Biochemist: The target is an AlpA family transcriptional regulator from Pseudovibrio denitrificans: MARMNDSDKVGTILLTLTELSEMMKLSFSRLWKLRKDCDKNGFPKPIRIHDGARGLRWRLDEVEIWMESRRTTSGI

The starting antibody Fv, numbered sequentially along each chain, is: VH: EVQLVESGGGLVQPGGSLRLSCAASGYNFLMYAINWVRQAPGKGLEWMGWIHSFLGLPIYADSVKGRFTFSLDTSKSTAYLQMNSLRAEDTAVYYCARSLVSLPIDYWGQGTLVTVSS VL: DIQMTQSPSSLSASVGDRVTITCKASQNINNYLAWYQQKPGKAPKALIYSASKLESGVPYRFSGSGSGTDFTLTISSLQPEDFATYYCQQRYSSPSTFGQGTKVEIK

Folding the sequences together gives this model.
Amino acid sequence: MARMNDSDKVGTILLTLTELSEMMKLSFSRLWKLRKDCDKNGFPKPIRIHDGARGLRWRLDEVEIWMESRRTTSGI
Amino acid sequence: EVQLVESGGGLVQPGGSLRLSCAASGYNFLMYAINWVRQAPGKGLEWMGWIHSFLGLPIYADSVKGRFTFSLDTSKSTAYLQMNSLRAEDTAVYYCARSLVSLPIDYWGQGTLVTVSS
Amino acid sequence: DIQMTQSPSSLSASVGDRVTITCKASQNINNYLAWYQQKPGKAPKALIYSASKLESGVPYRFSGSGSGTDFTLTISSLQPEDFATYYCQQRYSSPSTFGQGTKVEIK
């Protein structure tokens, strides 16, 4: 995997479902549930780069922003 | 409880080598890149590059490319900075710091001083 | 490489003053701009991400604005603990780069 090495721009990094699962330490079934319920939970919608389920990709920057948005302010 | 602890700094002669360690704890090590940032005495911050265990080969700033190597031991949640062919201008405090890929550094180590002097 | 230029390089201010620091990027970086605070002898601390969003635990007197190439950090009412050096950083493209820093000193 050489995405970070060859990119001039961080926002162009795309993840497959497998990569997302490994990075986030979430099962495929949990990720599919996040995707299914994305209108409620705000999880980013995937990009389809070719037909079929294996053509789905997620923008890393959108996933990261989504994760950041779910933090609570601890200092209150 | 996120912590990054640098170690391995010290005095080294020009042309010498030194390896720094960055022990990370309190978070999912795989989610975050480890950035290396240095600061020469009385100077500003210089981004040296980063490494992410999951998303490919390390990225180096031009100033250190070819002389410095980043590596990880994910089983120990530890990053390493191998410095070779050291020069006087490499004298600095060296920080390891975590970030998500598209977001800023949110936690920094305390820094470790490397002095390159005859 | 994208160069980040901060203004001013230093300033003197009194407690209670409104302080404004600017950062200019040599190319469009959208909103991939962060601000950090560094006190002598300590590691930097993140203040602002995505140009305008406050990091957790950062006082509301800090704010960030801008997009594209022109960015501003504002401290609405300077406190004694805010005397420090401030850095911007672009994280839009590799290599990531810091501004040269702005030192905020007691008048």

All structures and binding effects here are computed, not measured.

What happens with asparagine in place of VH Tyr32 and glycine in place of VH Ser102?

Structural biologist: The pair is predicted to weaken binding, so the starting design remains the incumbent. VH Tyr32 grazes target Arg71, while VH Ser102 contacts target Val10 and Asp61 and hydrogen-bonds to Glu64. The variant cannot be placed reliably, leaving the cause unclear.

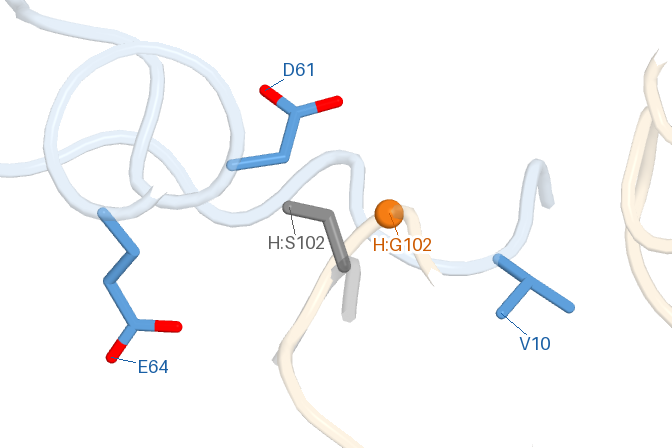
Glycine (orange) in place of VH Ser102 (gray), with target Val10, Asp61 and Glu64 (blue). The close-ups each come from a single predicted structure, whose polar contacts are dashed; the text counts only contacts that most of the models share.

Biochemist: And tyrosine in place of VL Ser93?

Structural biologist: Predicted binding hardly changes, and the incumbent stays. Serine brushes target Asp8; tyrosine rests against target Lys9, but VH Leu30 loses target Lys25, perhaps offsetting that gain.

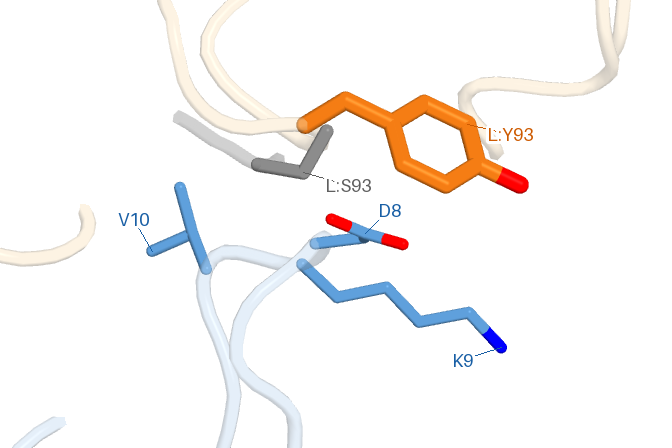
Tyrosine in place of VL Ser93, with target Asp8 and Lys9.

Biochemist: Serine in place of VH Leu55, with isoleucine in place of VH Leu100?

Structural biologist: This is expected to reduce affinity greatly and is dropped. VH Leu55 ordinarily meets target Met4 and Met23, and VH Leu100 meets target Glu64. Lost hydrophobic contact could matter, but no dependable structure emerges.

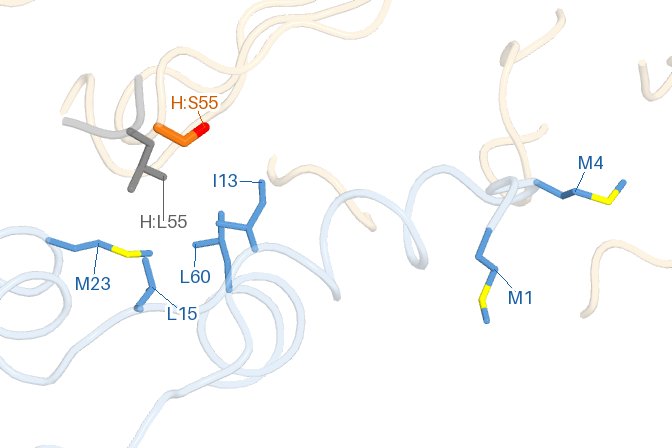
Serine in place of VH Leu55, with target Met4 and Met23.

Biochemist: What about isoleucine in place of VH Ser102?

Structural biologist: It is about level by the score and is not kept. The antibody shifts, trading serine's contacts, including hydrogen bonds to target Glu64, for hydrophobic contact with target Ile65, which may compensate.

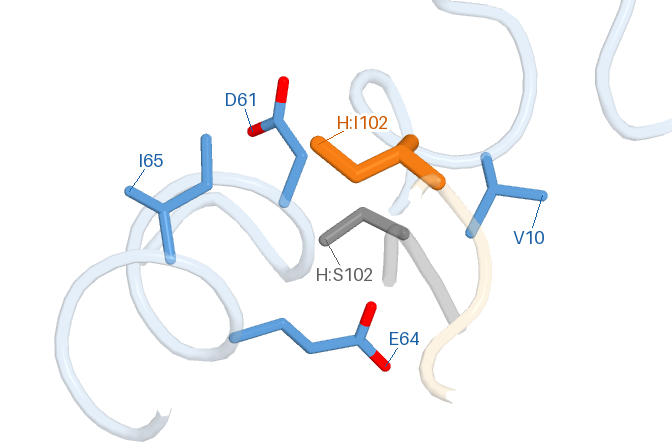
Isoleucine in place of VH Ser102, with target Glu64 and Ile65.

Biochemist: Tyrosine in place of VH Pro104, in CDR-H3?

Structural biologist: That is predicted to boost binding, giving a new incumbent. Proline makes no lasting target contact, whereas tyrosine lies against target Glu68 and hydrogen-bonds to it. A ring bearing a hydroxyl donor plausibly suits this helical glutamate.

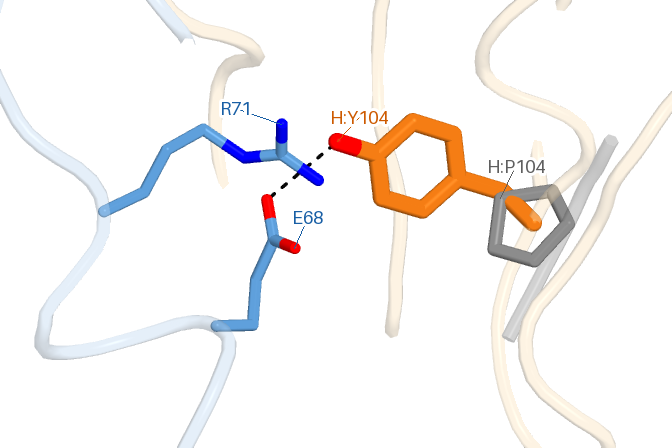
Tyrosine in place of VH Pro104, with target Glu68 and Arg71.

Biochemist: Leucine in place of VH His52, plus asparagine in place of VL Tyr92?

Structural biologist: Together they are expected to hurt badly, so neither stays. The histidine skims target Met23 and the tyrosine leans on target Lys9. Both rings disappear, but without a trustworthy bound structure the explanation remains open.

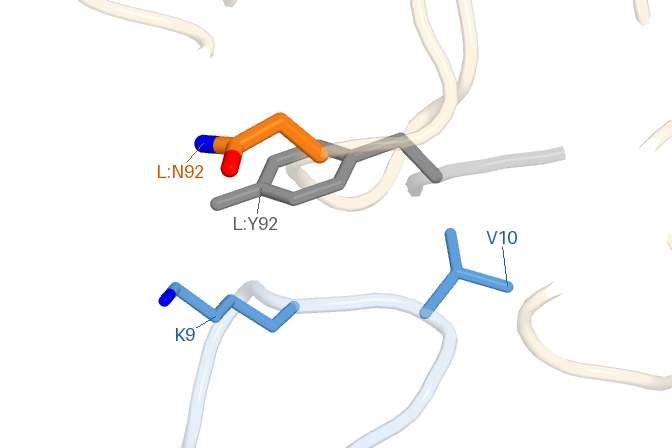
Asparagine in place of VL Tyr92, with target Lys9 and Val10.

Biochemist: Leucine in place of VL Glu55, with tyrosine in place of VL Ser93?

Structural biologist: This variant is expected to enhance affinity and becomes the incumbent. Leucine makes no stable contact but removes a negative charge near target Glu68, while tyrosine firms up a faint contact with target Lys9. Since that tyrosine alone is neutral in the starting design, relieved repulsion is the likelier explanation.

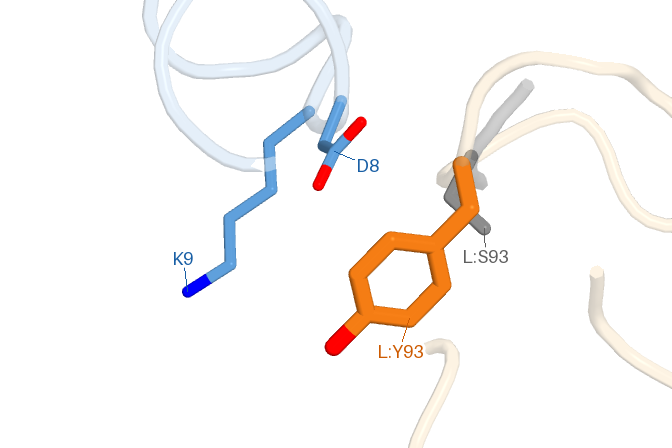
Tyrosine in place of VL Ser93, with target Asp8 and Lys9.

Biochemist: How about asparagine in place of both VH Leu57 and VL Ser96?

Structural biologist: The result is superior by the score, and both carry forward. Neither original residue holds a target contact. VH Asn57 just reaches target Arg3 and Met4, VL Asn96 remains unengaged, and VH Leu55 gains target Ala2. These small changes do not clearly explain the improvement.

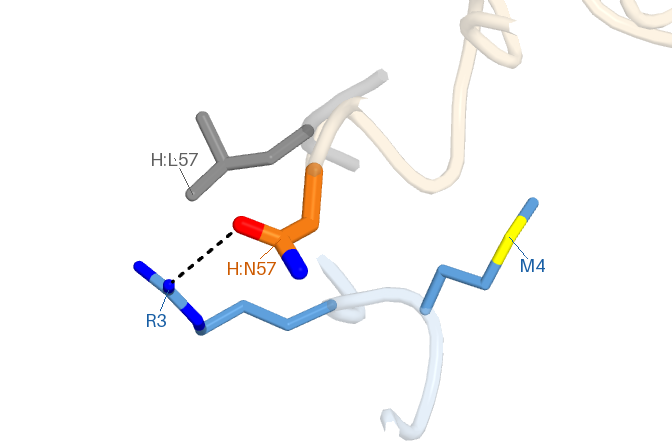
Asparagine in place of VH Leu57, with target Arg3 and Met4.

Biochemist: Serine in place of VH His52, in CDR-H2?

Structural biologist: It is predicted to diminish binding sharply and is discarded. Histidine's light contacts with target Met4 and Met23 vanish, the antibody shifts, and VH Asn28 loses its hydrogen bond to the target Met23 backbone. The ring may help position its neighbors.

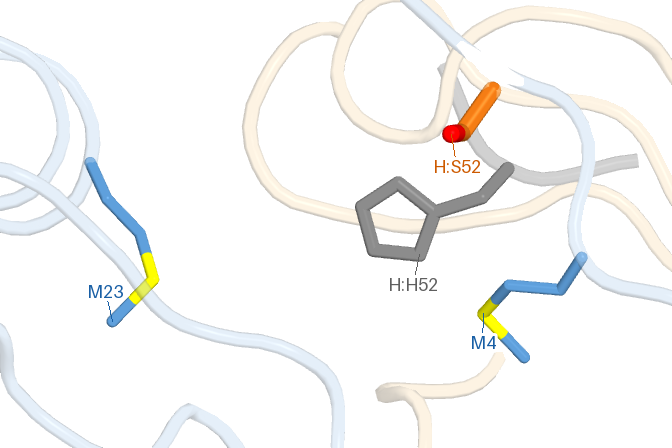
Serine in place of VH His52, with target Met4 and Met23.

Biochemist: Tryptophan in place of VL Tyr92, in CDR-L3?

Structural biologist: Expected affinity is much the same, so tyrosine stays. Both residues contact target Lys9 and Val10 and form a backbone hydrogen bond with the latter. Tryptophan adds target Gly11, while VH contacts with target Met1 and Ala2 disappear. Either ring seems adequate.

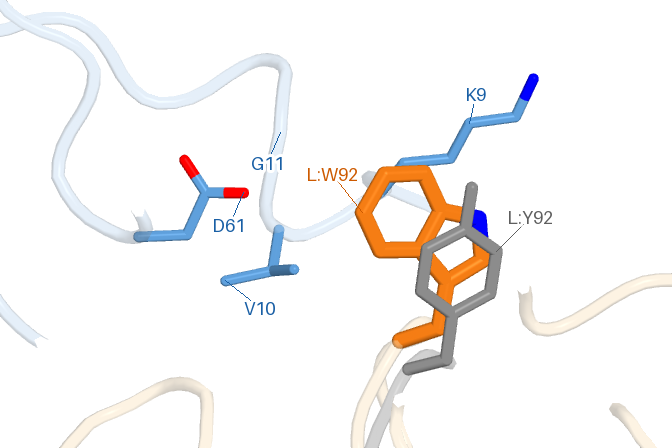
Tryptophan in place of VL Tyr92, with target Lys9, Val10 and Gly11.

Biochemist: Tryptophan in place of VH Asp106, and lysine in place of framework VL Tyr49?

Structural biologist: That is far inferior by the score; the incumbent stands. Tryptophan replaces a salt bridge to target Arg71 with packing, while lysine does the reverse at target Glu68. The antibody shifts and loses contacts near the target's N-terminus, which the new salt bridge apparently cannot offset.

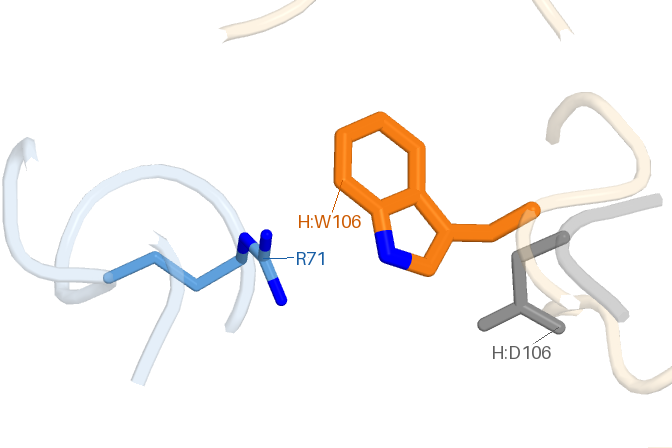
Tryptophan in place of VH Asp106, with target Arg71.

Biochemist: Phenylalanine in place of VH His52, with threonine in place of VH Pro58?

Structural biologist: The combination is predicted to strengthen binding and takes over as incumbent. Where histidine only grazes the target, phenylalanine settles against target Met23 and Leu60. VH Phe54 and VH Leu55 gain target Leu15, although some other contacts go. Better hydrophobic packing is plausible, but VH Thr58, unengaged like the proline, might contribute through loop shape.

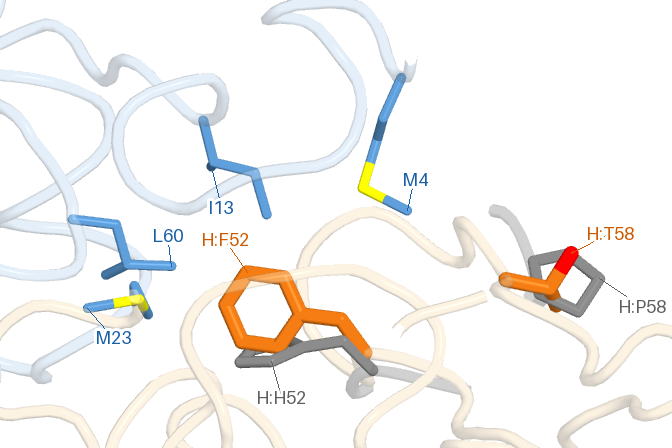
Phenylalanine in place of VH His52 and threonine in place of VH Pro58, with target Met23 and Leu60.

Biochemist: Lysine in place of VH Ser102, and isoleucine in place of VH Leu103?

Structural biologist: This pair is expected to reduce affinity steeply and is set aside. Lysine reaches target Gly11 but gives up serine's contact with target Asp61 and side-chain hydrogen bond to Glu64. Leucine nestles against target Glu64, Ile65 and Glu68; isoleucine merely brushes the first two. Either mutation could loosen the hold on this helix.

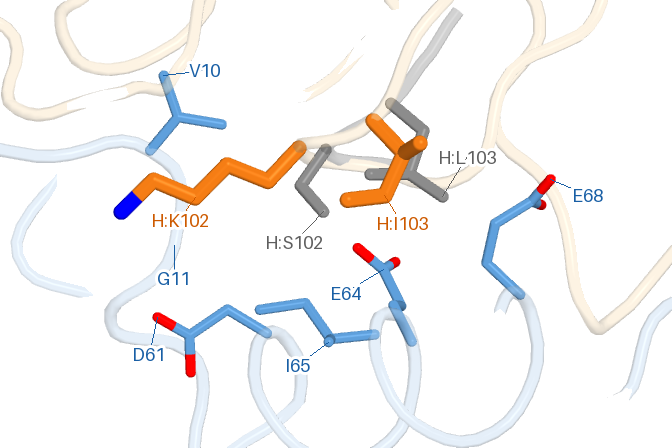
Lysine in place of VH Ser102 and isoleucine in place of VH Leu103, with target Gly11, Glu64 and Ile65.

Biochemist: Leucine in place of VH Phe52, again with isoleucine in place of VH Leu103?

Structural biologist: It is predicted to weaken binding markedly, so neither is retained. Isoleucine preserves the helix contacts this time, but VH Leu52 loses target Met23 and Leu60. That suggests the missing ring matters, though the mutations are not separated.

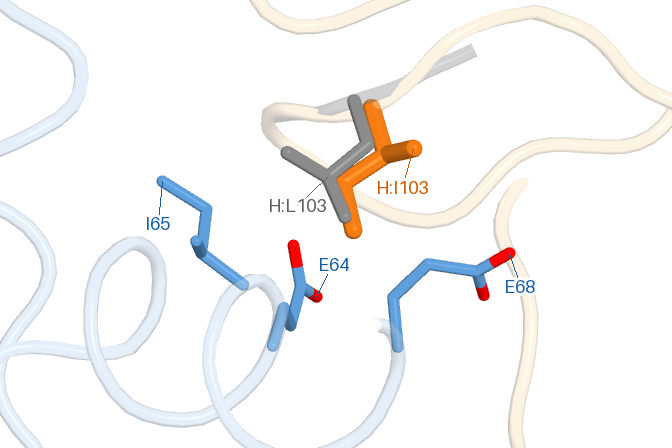
Isoleucine in place of VH Leu103, with target Glu64, Ile65 and Glu68.

Biochemist: Tyrosine in place of VH Val101?

Structural biologist: That is expected to hurt severely, and valine stays. Tyrosine keeps valine's contact with target Leu60 and backbone bond to Glu64, adding contacts that include target Val10, Ile13 and Asp61. However, VH Phe52 loses target Met23 and VH Leu55 loses target Leu15, so the extra bulk may disrupt neighboring packing.

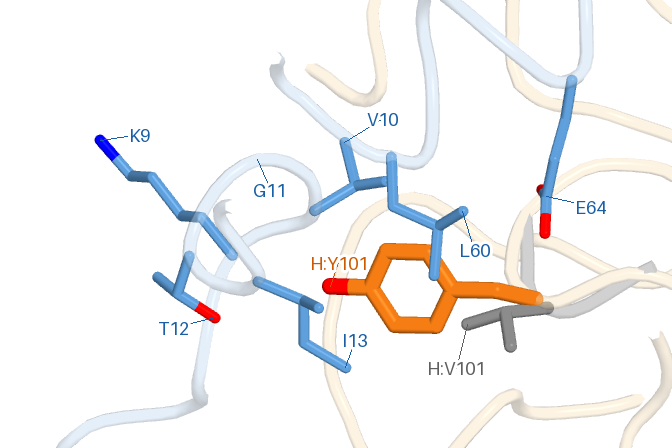
Tyrosine in place of VH Val101, with target Val10, Ile13, Leu60 and Glu64.

Biochemist: Serine in place of VL Gln27, in CDR-L1?

Structural biologist: Predicted binding is essentially unchanged, as is the incumbent. Only a glancing contact with target Met4 disappears, and it probably contributes little.

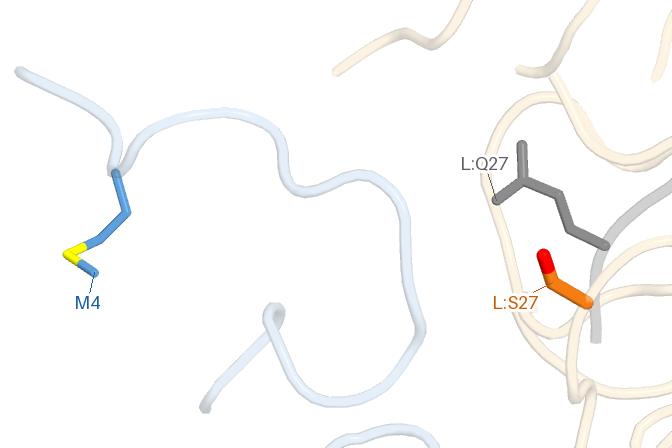
Serine in place of VL Gln27, with target Met4.

Biochemist: Tryptophan in place of VH Phe54?

Structural biologist: This mutation is predicted to diminish binding greatly and is dropped. Tryptophan retains target Leu15, Glu19 and Met23 but loses Glu22. In CDR-H1, VH Asn28 loses target Met23 and Lys25, and VH Met31 loses target Met24. The larger ring may disturb that loop's fit.

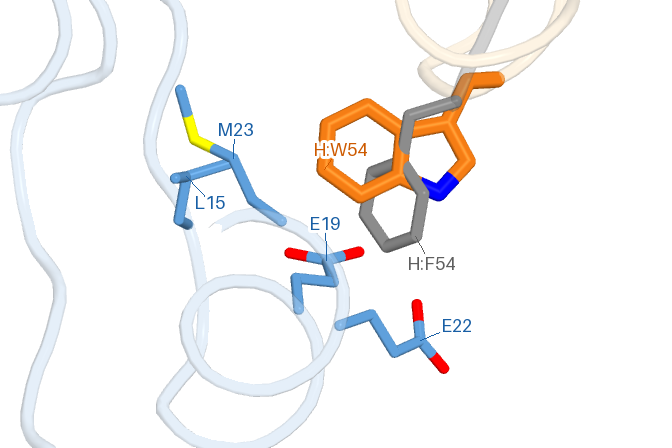
Tryptophan in place of VH Phe54, with target Leu15, Glu19, Glu22 and Met23.

Biochemist: Asparagine in place of VH Ser102?

Structural biologist: The two are comparable by the score, so serine remains. Asparagine, also small and polar, preserves the hydrogen bonds to target Glu64 and contact with Asp61. Its extra packing against target Val10 and Glu64 brings no evident benefit.

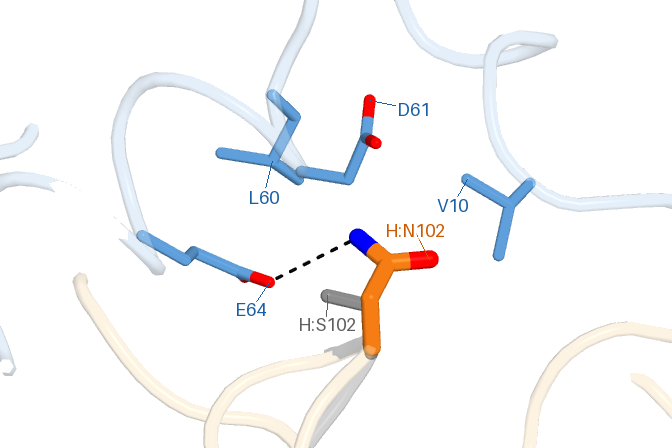
Asparagine in place of VH Ser102, with target Val10, Asp61 and Glu64.

Biochemist: Which design comes out best overall?

Structural biologist: The incumbent carrying VH Phe52, Asn57, Thr58 and Tyr104, with VL Leu55, Tyr93 and Asn96. Its interface is confidently modelled, and it is far superior to the start by the score: VH: EVQLVESGGGLVQPGGSLRLSCAASGYNFLMYAINWVRQAPGKGLEWMGWIFSFLGNTIYADSVKGRFTFSLDTSKSTAYLQMNSLRAEDTAVYYCARSLVSLYIDYWGQGTLVTVSS VL: DIQMTQSPSSLSASVGDRVTITCKASQNINNYLAWYQQKPGKAPKALIYSASKLLSGVPYRFSGSGSGTDFTLTISSLQPEDFATYYCQQRYYSPNTFGQGTKVEIK

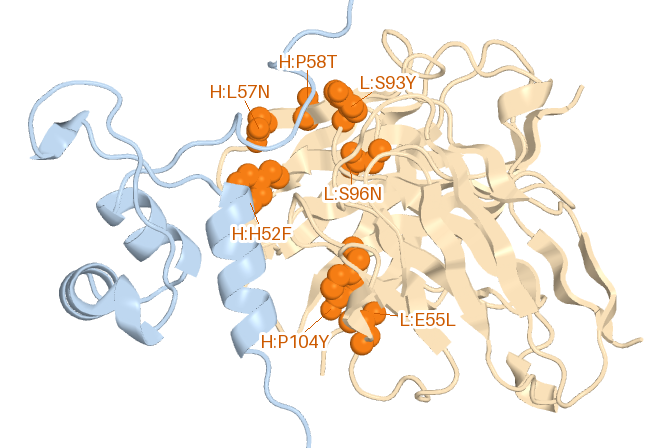
The final complex, with the target pale blue, the binder pale orange and side chains differing from the start as orange spheres.

Biochemist: What does this target want from a binder?

Structural biologist: The predictions favor well-fitted hydrophobic side chains against target Leu15, Met23 and Leu60: phenylalanines at VH 52 and 54, supported by VH Met31, VH Leu55 and a compact VH Val101. Along the target's acidic helix, they favor leucine at VH 103, a hydrogen-bonding tyrosine at VH 104 and probably no negative charge at VL 55. VH 102 accepts serine, asparagine or, with a shift, isoleucine. An aromatic residue at VL 92 suits the target's Lys9 and Val10 loop, while VH Asn28 and VL Tyr32 supply hydrogen bonds to target Met23 and Asp61, respectively.

They disfavor losing the ring at VH 52, or adding bulk with tryptophan at VH 54 or tyrosine at VH 101. Extra contacts at one position can come at the expense of its neighbors.